The target was a bacterial bifunctional deaminase-reductase C-terminal domain-containing protein from Bacteroidales.

Target sequence: MAKVQILTFQSIDGYMVEGCKEQYPSLYDERAVLYQGATFILNADSPLSMLMEDLENECNDAVYLIEALPRNESIINTMLQMRLVDEIVICTVPVLQGNGTRLFRTCIPPATCWESESTSISKNGTVRTVFRKIGPFDKNRV

Starting minibinder: EEERLVERYRDIFEEMAEALKSLPEREVSTEMPGFYEIALEEKGMSEDEAAIFMRALLRAYMEALRQ

The two are predicted to dock like this:
Amino acid sequence: MAKVQILTFQSIDGYMVEGCKEQYPSLYDERAVLYQGATFILNADSPLSMLMEDLENECNDAVYLIEALPRNESIINTMLQMRLVDEIVICTVPVLQGNGTRLFRTCIPPATCWESESTSISKNGTVRTVFRKIGPFDKNRV
Amino acid sequence: EEERLVERYRDIFEEMAEALKSLPEREVSTEMPGFYEIALEEKGMSEDEAAIFMRALLRAYMEALRQ
């Protein structure tokens, strides 16, 4: 069955980070690894028909990746609202940015519970955490 | 259950499906979040119902593309 991943790079204080290769080489390396593992890259102007067909095909192993960038906000909201996101990958770079764009700033996603599947730390101190969807939010669990 | 939900909200489903039909495929995701908000806030669907409704809208759009 096809899988949908959201990839985000954020500062310690929760703002999206567009790091350059010279300043944040581990950010660039993390992006490259995840992009190489994806079958398709989705953006705000991507057609959704192929994804929906692949999601209905149990023999398909395609990985659809959406990077959390301001231009992709509408497709990310759409996928979250339809409950089609399987994994959220959060890469935290070790900086305080003080301002910027947050993920989900124009649409509050449905409250849902996620579990940490893996966490890794790069030499530069970038922390990558993979979250997999469990289900609806349960306040007794947190 | 999808069919029951679409029948219960048929008027708004047909309105939204017709609106999507006029869009090129690359623009569909731009409009869908607004439709979700209407389903929740104006029509009183639960989040589960709204998710099902949104998928039904997209499926109807894909069916229309085949014609």
């Amino acid at each position: 069955m096809a899988k949908v991943q959201i990839l985000t790079f954020q500062s310690i204080d929760g703002y999206m980070v567009e790091g350059c290769k010279e300043q944040y080489p581990s950010l660039y390396d993390e992006r490259a690894v995840l992009y190489q593992g994806a079958t398709f890259i989705l953006n705000a102007d991507s057609p959704l028909s192929m994804l929906m067909e692949d999601l209905e095909n149990e023999c398909n192993d395609a990985v659809y990746l959406i990077e959390a960038l301001p231009r992709n906000e509408s497709i990310i909201n759409t996928m979250l609202q339809m409950r089609l996101v399987d994994e959220i990958v959060i890469c935290t770079v070790p900086v305080l940015q003080g301002n910027g764009t947050r993920l989900f700033r124009t649409c509050i996603p449905p409250a849902t519970c996620w579990e940490s599947e893996s966490t890794s730390i790069s030499k530069n101190g970038t922390v990558r955490t993979v979250f997999r969807k469990i289900g609806p939010f349960d306040k007794n669990r947190v | 259950e999808e069919e029951r939900l679409v029948e219960r909200y048929r008027d708004i489903f047909e309105e939204m499906a017709e609106a999507l039909k006029s869009l090129p495929e690359r623009e569909v995701s731009t409009e869908m979040p607004g439709f979700y908000e209407i389903a929740l806030e104006e029509k009183g669907m639960s989040e589960d119902e709204a998710a099902i409704f949104m998928r039904a809208l997209l499926r109807a759009y894909m069916e229309a593309l085949r014609q």

All structures and binding effects here are computed estimates, and only experiments could confirm them.

## Candidate 1: positions 16, 29 and 33

The binder's mutations were M to F at position 16, S to P at 29 and P to N at 33. In silico, affinity improved over the starting design, making this candidate the incumbent.

On helix 2, P29 gave up serine's hydrogen bond to the target's A44 backbone but added packing against L48 and S74, keeping the contacts with I75 and T78. Where proline had only rested on the target's N77, N33 hydrogen-bonded to N77, T78 and the S74 backbone. Either change could have helped, while position 16 made no steady contact before or after.

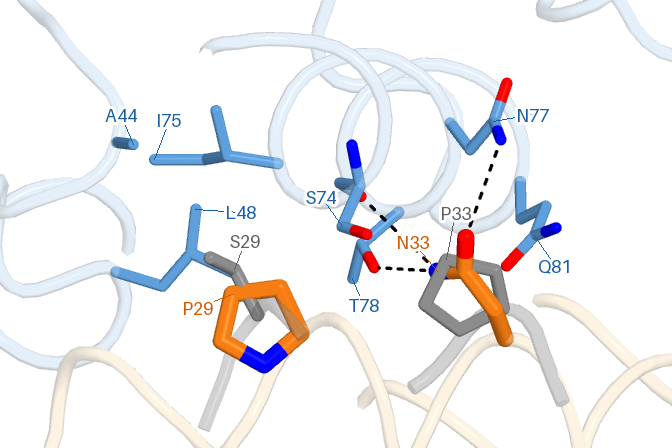
S to P at 29 and P to N at 33 near the target's L48, S74, I75, N77 and T78, with old side chains gray, new ones orange and target residues blue. The close-ups each come from a single predicted structure, whose polar contacts are dashed; the text goes by what most predictions agree on, which may be fewer bonds.

## Candidate 2: positions 33, 48 and 59

Incorporating N to D at position 33, D to F at 48 and R to W at 59 was predicted to reduce affinity sharply.

No reliable binding arrangement emerged. On helix 3 of the incumbent, D48 and R59 formed salt bridges with the target's R83 and E56, respectively, which aromatic replacements cannot do. Aspartate at 33 also lacks asparagine's side-chain hydrogen-bond donor.

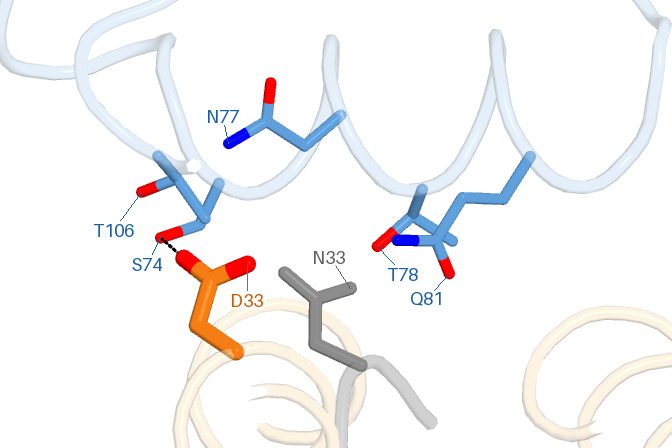
N to D at 33, with the target's S74, N77 and T78.

## Candidate 3: positions 26, 36 and 47

Against the incumbent, R to K at position 26, Y to R at 36 and E to D at 47 likely lost heavily on predicted binding.

Positions 26 and 47 only grazed the target in either form. R36 still lay against the target's Q81, as tyrosine had, while the binder's M32 shifted from T78 to M82. Trading a rigid ring for a flexible, charged chain may have hurt, but these contacts hardly explain so large a drop.

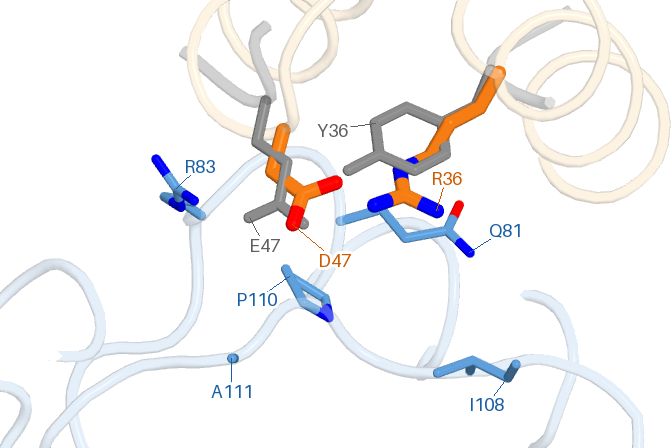
Y to R at 36 and E to D at 47, near the target's Q81, R83 and A111.

## Candidate 4: positions 58 and 62

With L to V at position 58 and M to G at 62, computed affinity improved over the incumbent, and both mutations were carried forward.

V58 kept leucine's contacts with the target's L48, S49, M52 and M82. G62 lost methionine's packing on S49 and E53, only brushing S49, while the binder's M54 gained the target's Q81. Smaller side chains may have let helix 3 settle more comfortably against this largely hydrophobic patch.

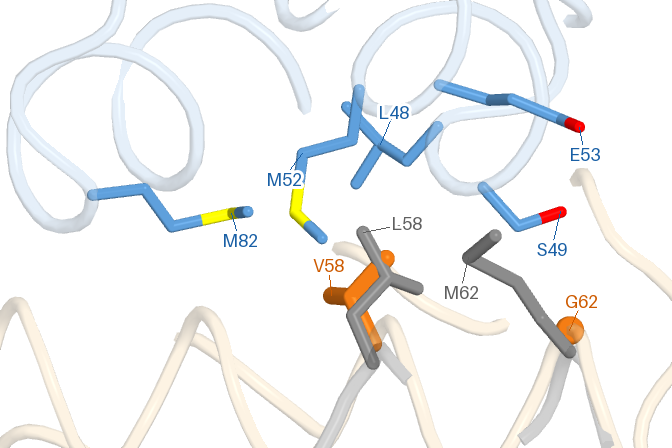
L to V at 58 and M to G at 62, against the target's L48, S49, M52, E53 and M82.

## Candidate 5: positions 36, 48 and 59

Introducing Y to E at position 36, D to E at 48 and R to S at 59 was expected to weaken binding greatly.

The complex could not be modelled with confidence. Glutamate preserved the charge at 48, but serine could not replace arginine's salt bridge to the target's E56 or its reach across M52. The ring that had rested on the target's Q81 was gone too.

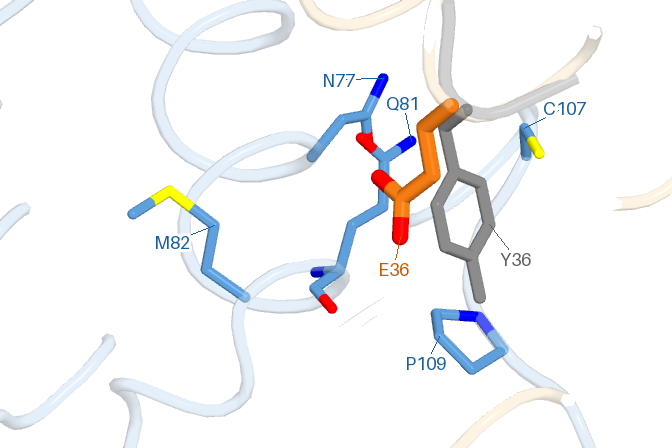
Y to E at 36, laid onto the incumbent's pose near the target's N77, Q81 and M82.

## Candidate 6: positions 48, 59 and 66

D to Q at position 48, R to E at 59 and R to I at 66 likely fell far behind the incumbent on modelled binding.

Again there was no trustworthy pose. Glutamine removed the charge that paired with the target's R83, and E59 would put an acid beside the target's acidic E56. Both seem likelier causes than the loss of R66, which had only skimmed the target's E53.

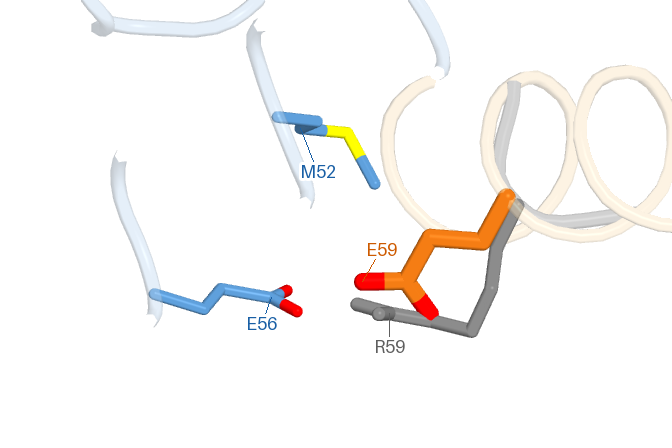
R to E at 59, laid onto the incumbent's pose beside the target's M52 and E56.

## Candidate 7: positions 33, 36 and 58

In silico, the variant with N to D at position 33, Y to F at 36 and V to A at 58 declined steeply in affinity relative to the incumbent.

D33 hydrogen-bonded to the target's N77 and Q81 instead of T78 and the S74 backbone, whose carbonyl needs a donor. F36 stayed on Q81. A58 retained only M52 from valine's patch on the target, suggesting that alanine was too small.

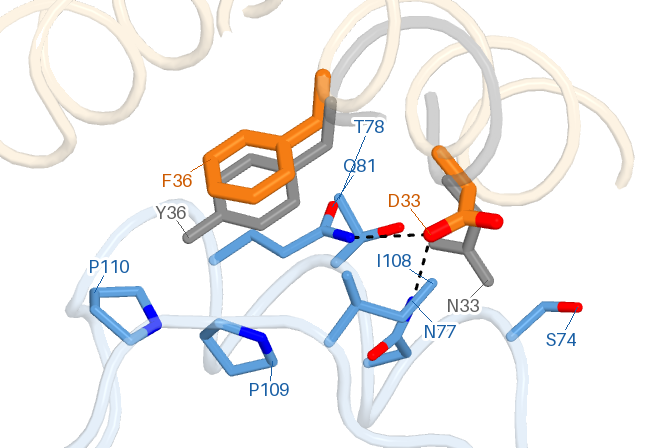
N to D at 33 and Y to F at 36, with the target's S74, N77, T78 and Q81.

## Candidate 8: positions 47, 62 and 66

Incorporating E to Y at position 47, G to T at 62 and R to H at 66 was predicted to leave affinity about unchanged, so the incumbent stayed.

Y47 lay against the target's P110 as glutamate had, T62 made fuller contact with S49, and H66 lost arginine's faint touch on E53. These peripheral positions appeared tolerant, although gains and losses could have cancelled.

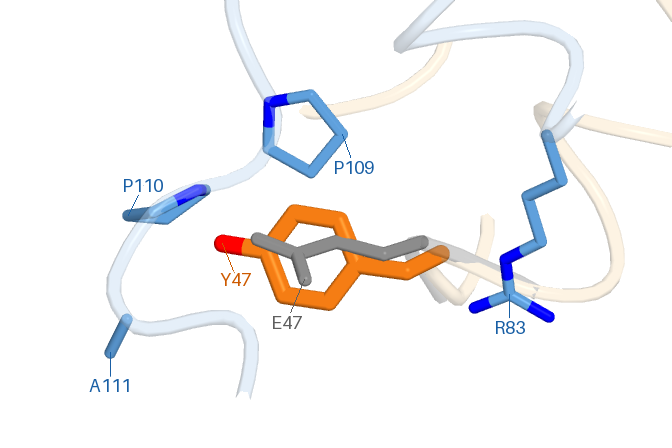
E to Y at 47, near the target's R83, P110 and A111.

## Candidate 9: positions 26 and 62

Against the incumbent, R to Y at position 26 with G to H at 62 likely lost on computed binding.

Arginine had packed on the target's D45, an acid suited to its charge, whereas Y26 only grazed A44 and D45. H62 added hydrogen bonds to the target's S49 and E53, but the pair still fared worse. Exposed hydrogen bonds often earn little because they replace bonds to water.

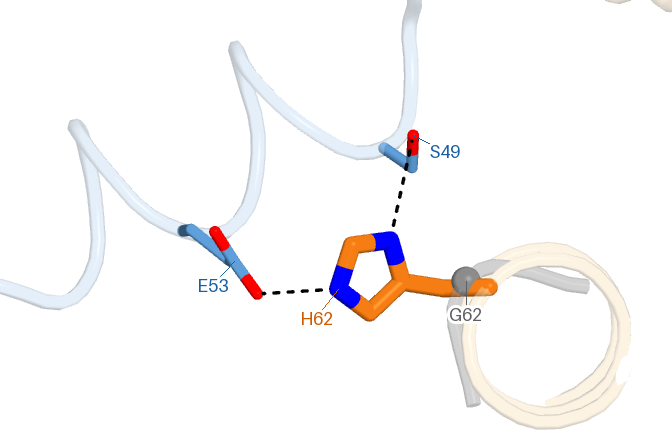
G to H at 62, with the target's S49 and E53.

## Candidate 10: positions 29, 36 and 58

With P to V at position 29, Y to S at 36 and V to F at 58, modelled affinity dropped far below the incumbent's.

V29 gained the target's L48 but lost proline's backbone hydrogen bond to T78, and S36 hydrogen-bonded to Q81 where the ring had packed. F58 reached the target's L84 and left S49. The binder's N33 also lost its bonds to S74 and T78, so the added bulk may have unseated helix 2.

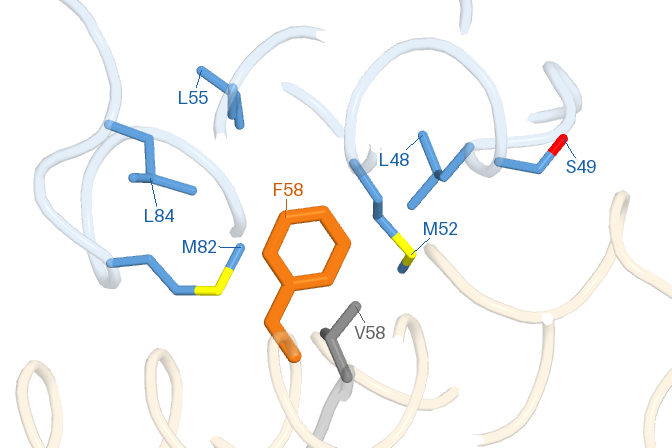
V to F at 58, among the target's L48, S49, M52, M82 and L84.

## Candidate 11: positions 32, 36 and 37

Combining M to K at position 32, Y to W at 36 and E to D at 37 was predicted to cut affinity severely.

Methionine had packed on the target's T78, but K32 merely brushed S74. W36 spread from Q81 onto M82, and D37 lost a marginal contact with C107. The binder shifted, pulling its P29 off the target's S74 and I75, perhaps to accommodate the new charge or the larger ring.

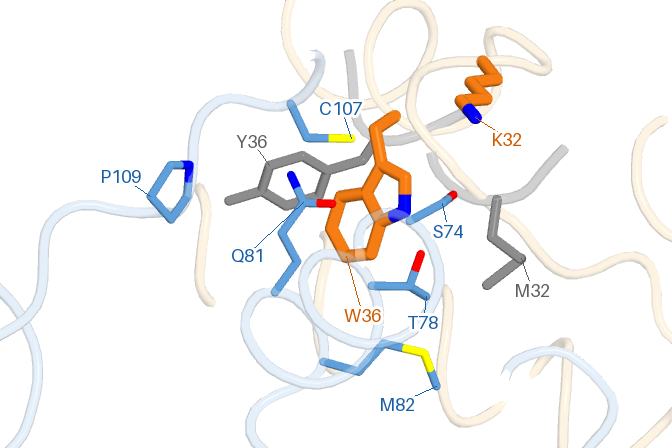
Y to W at 36 and M to K at 32, near the target's S74, T78, Q81 and M82.

## Candidate 12: positions 30, 43 and 54

T to A at position 30, K to E at 43 and M to L at 54 likely tied with the incumbent on predicted binding and were not kept.

Position 30 still only skimmed the target's S74, and 43 had no steady contact with either charge. L54 packed on the target's M82 instead of Q81, apparently an even exchange.

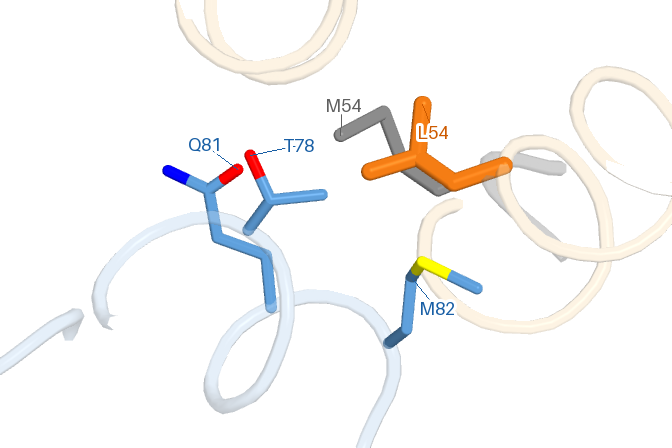
M to L at 54, beside the target's T78, Q81 and M82.

## Candidate 13: positions 36, 54 and 59

In silico, Y to Q at position 36, M to L at 54 and R to N at 59 brought a large decline in affinity relative to the incumbent.

No dependable pose was found. Since L54 had just been tolerated, suspicion fell on losing the ring against the target's Q81, the salt bridge to E56, or both.

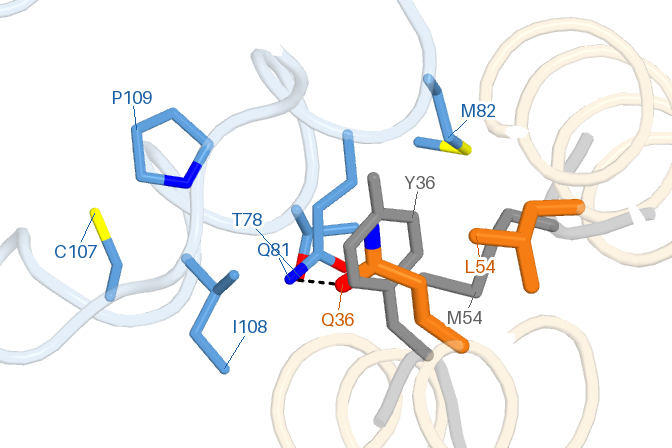
Y to Q at 36 and M to L at 54, near the target's T78, Q81 and M82.

## Candidate 14: positions 36 and 58

Incorporating Y to L at position 36 and V to F at 58 was expected to reduce affinity substantially.

L36 remained on the target's Q81, and F58 again exchanged S49 for L84. The binder's M54 came off Q81 and its R55 off M52, although its M32 and N33 gained contacts. Phenylalanine may have propped helix 3 away, but it was never tested with Y36 intact.

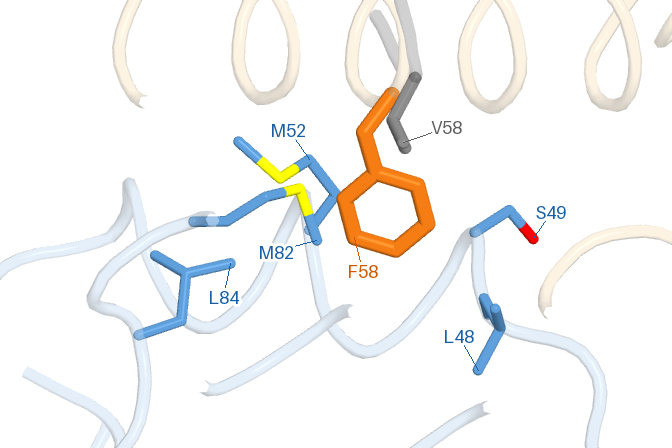
V to F at 58, with the target's L48, S49, M52, M82 and L84.

## Candidate 15: positions 26, 36 and 51

Against the incumbent, R to M at position 26, Y to S at 36 and A to F at 51 likely lost by a wide margin on computed binding.

The binder could not be placed confidently. Its A51 had sat against the target's M82 and R83, plausibly leaving no room for a ring. The mutations also removed the arginine beside the target's D45 and the tyrosine on Q81.

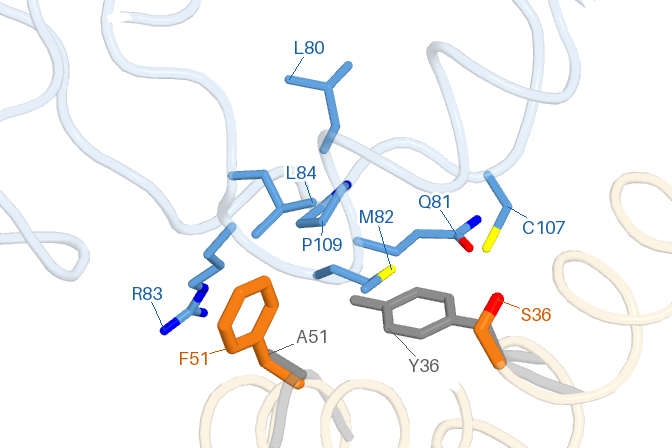
A to F at 51 and Y to S at 36, laid onto the incumbent's pose near the target's Q81, M82 and R83.

## Candidate 16: positions 25, 32 and 54

With E to D at position 25, M to L at 32 and M to L at 54, modelled affinity rose above the incumbent's, and this candidate took over.

D25 and L32 kept their predecessors' contacts with the target's P47 and T78, respectively. L54 now covered M82 as well as Q81, and the binder's N33 regained its hydrogen bond to N77. Leucine is less flexible than methionine and may have packed more snugly, though L54 had brought no evident gain in candidate 12.

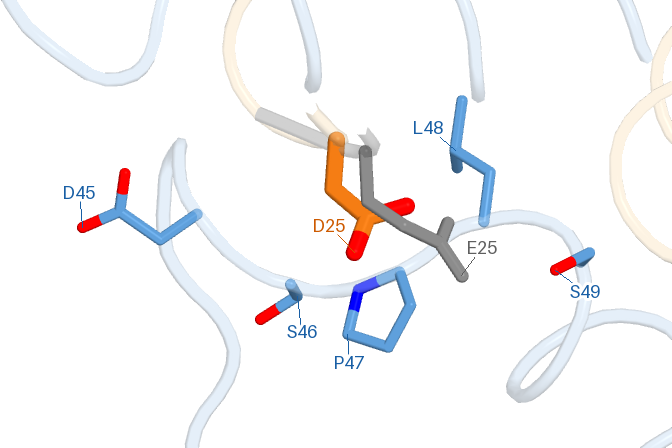
E to D at 25, beside the target's S46, P47 and S49.

## Candidate 17: positions 51 and 58

Introducing A to E at position 51 and V to N at 58 was predicted to lower affinity drastically.

No convincing complex resulted. Both mutations put polar groups where nonpolar side chains had met the target's M82, with V58 also covering L48 and M52. Burying such groups is costly, and the target's nearby R83 apparently could not compensate by pairing with E51.

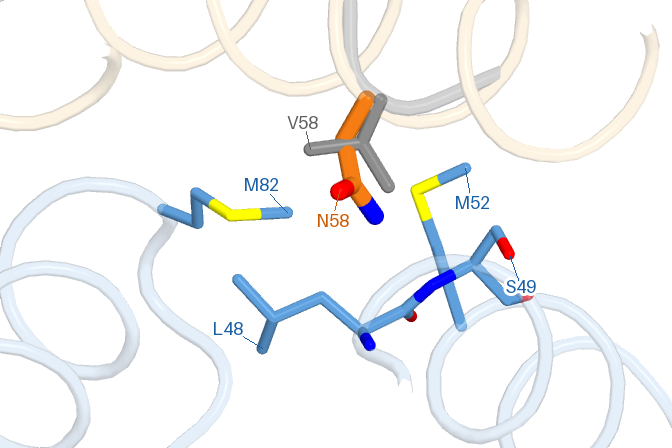
V to N at 58, laid onto the incumbent's pose among the target's L48, S49, M52 and M82.

## Candidate 18: positions 47 and 51

E to T at position 47 with A to W at 51 likely trailed the incumbent badly on predicted binding.

The pose was again unresolved. E47 had only grazed the target's R83 and A111, and the position had accepted tyrosine earlier. Crowding by W51 against the target's M82 and R83 was therefore the likelier cause.

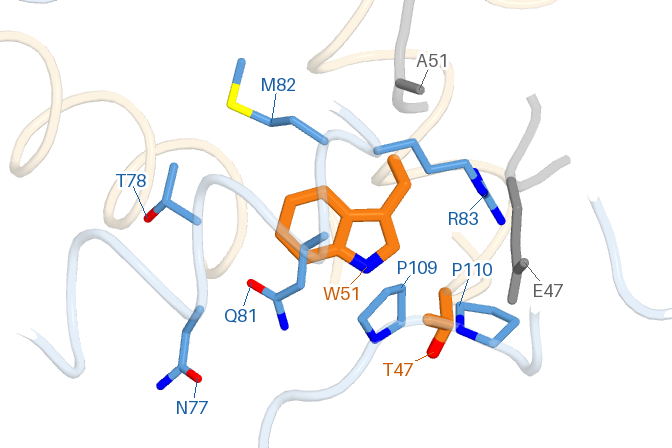
A to W at 51 and E to T at 47, laid onto the incumbent's pose near the target's M82, R83 and P110.

## What the predictions favored

Candidate 16, which included the mutations from candidates 1 and 4, was the best overall. It had a confidently modelled interface and far better predicted binding than the start.

Final sequence: EEERLVERYRDIFEEFAEALKSLPDREVPTELNGFYEIALEEKGMSEDEAAIFLRALVRAYGEALRQ

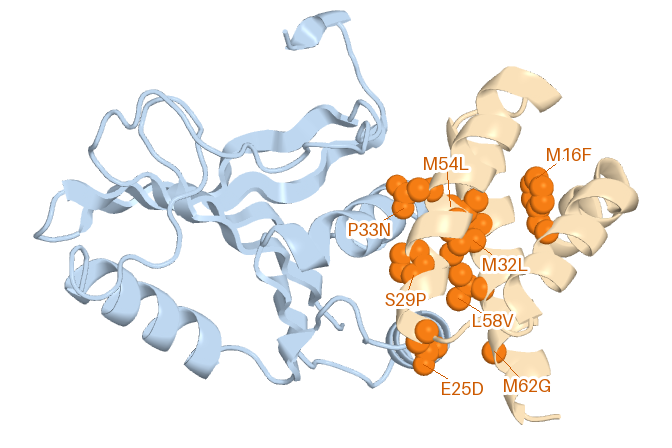
The whole final complex, with the target pale blue, the binder pale orange and side chains that differ from the start as orange spheres.

Mutations always came in groups, so preferences at single positions are inferences. On binder helix 2, the predictions favored P29 against the target's S74 and I75, a nonpolar L32 on T78, and an amide at 33 to hydrogen-bond with S74, N77 and T78. Every candidate that replaced Y36, which rested on the target's Q81, fared far worse, even when that contact survived.

On helix 3, they favored compact nonpolar side chains around the target's M82: alanine at 51, leucine at 54 and valine at 58, the last also meeting L48 and M52. Flanking these, the binder's D48 and R59 paired with the target's R83 and E56, although D48 was never changed without R59. Binder positions 30, 43, 47, 62 and 66 seemed more forgiving.

The predictions argued against bulk or charge at 51, a tiny, aromatic or polar residue at 58, aspartate at 33, lysine at 32, and giving up Y36 or the salt bridges from 48 and 59.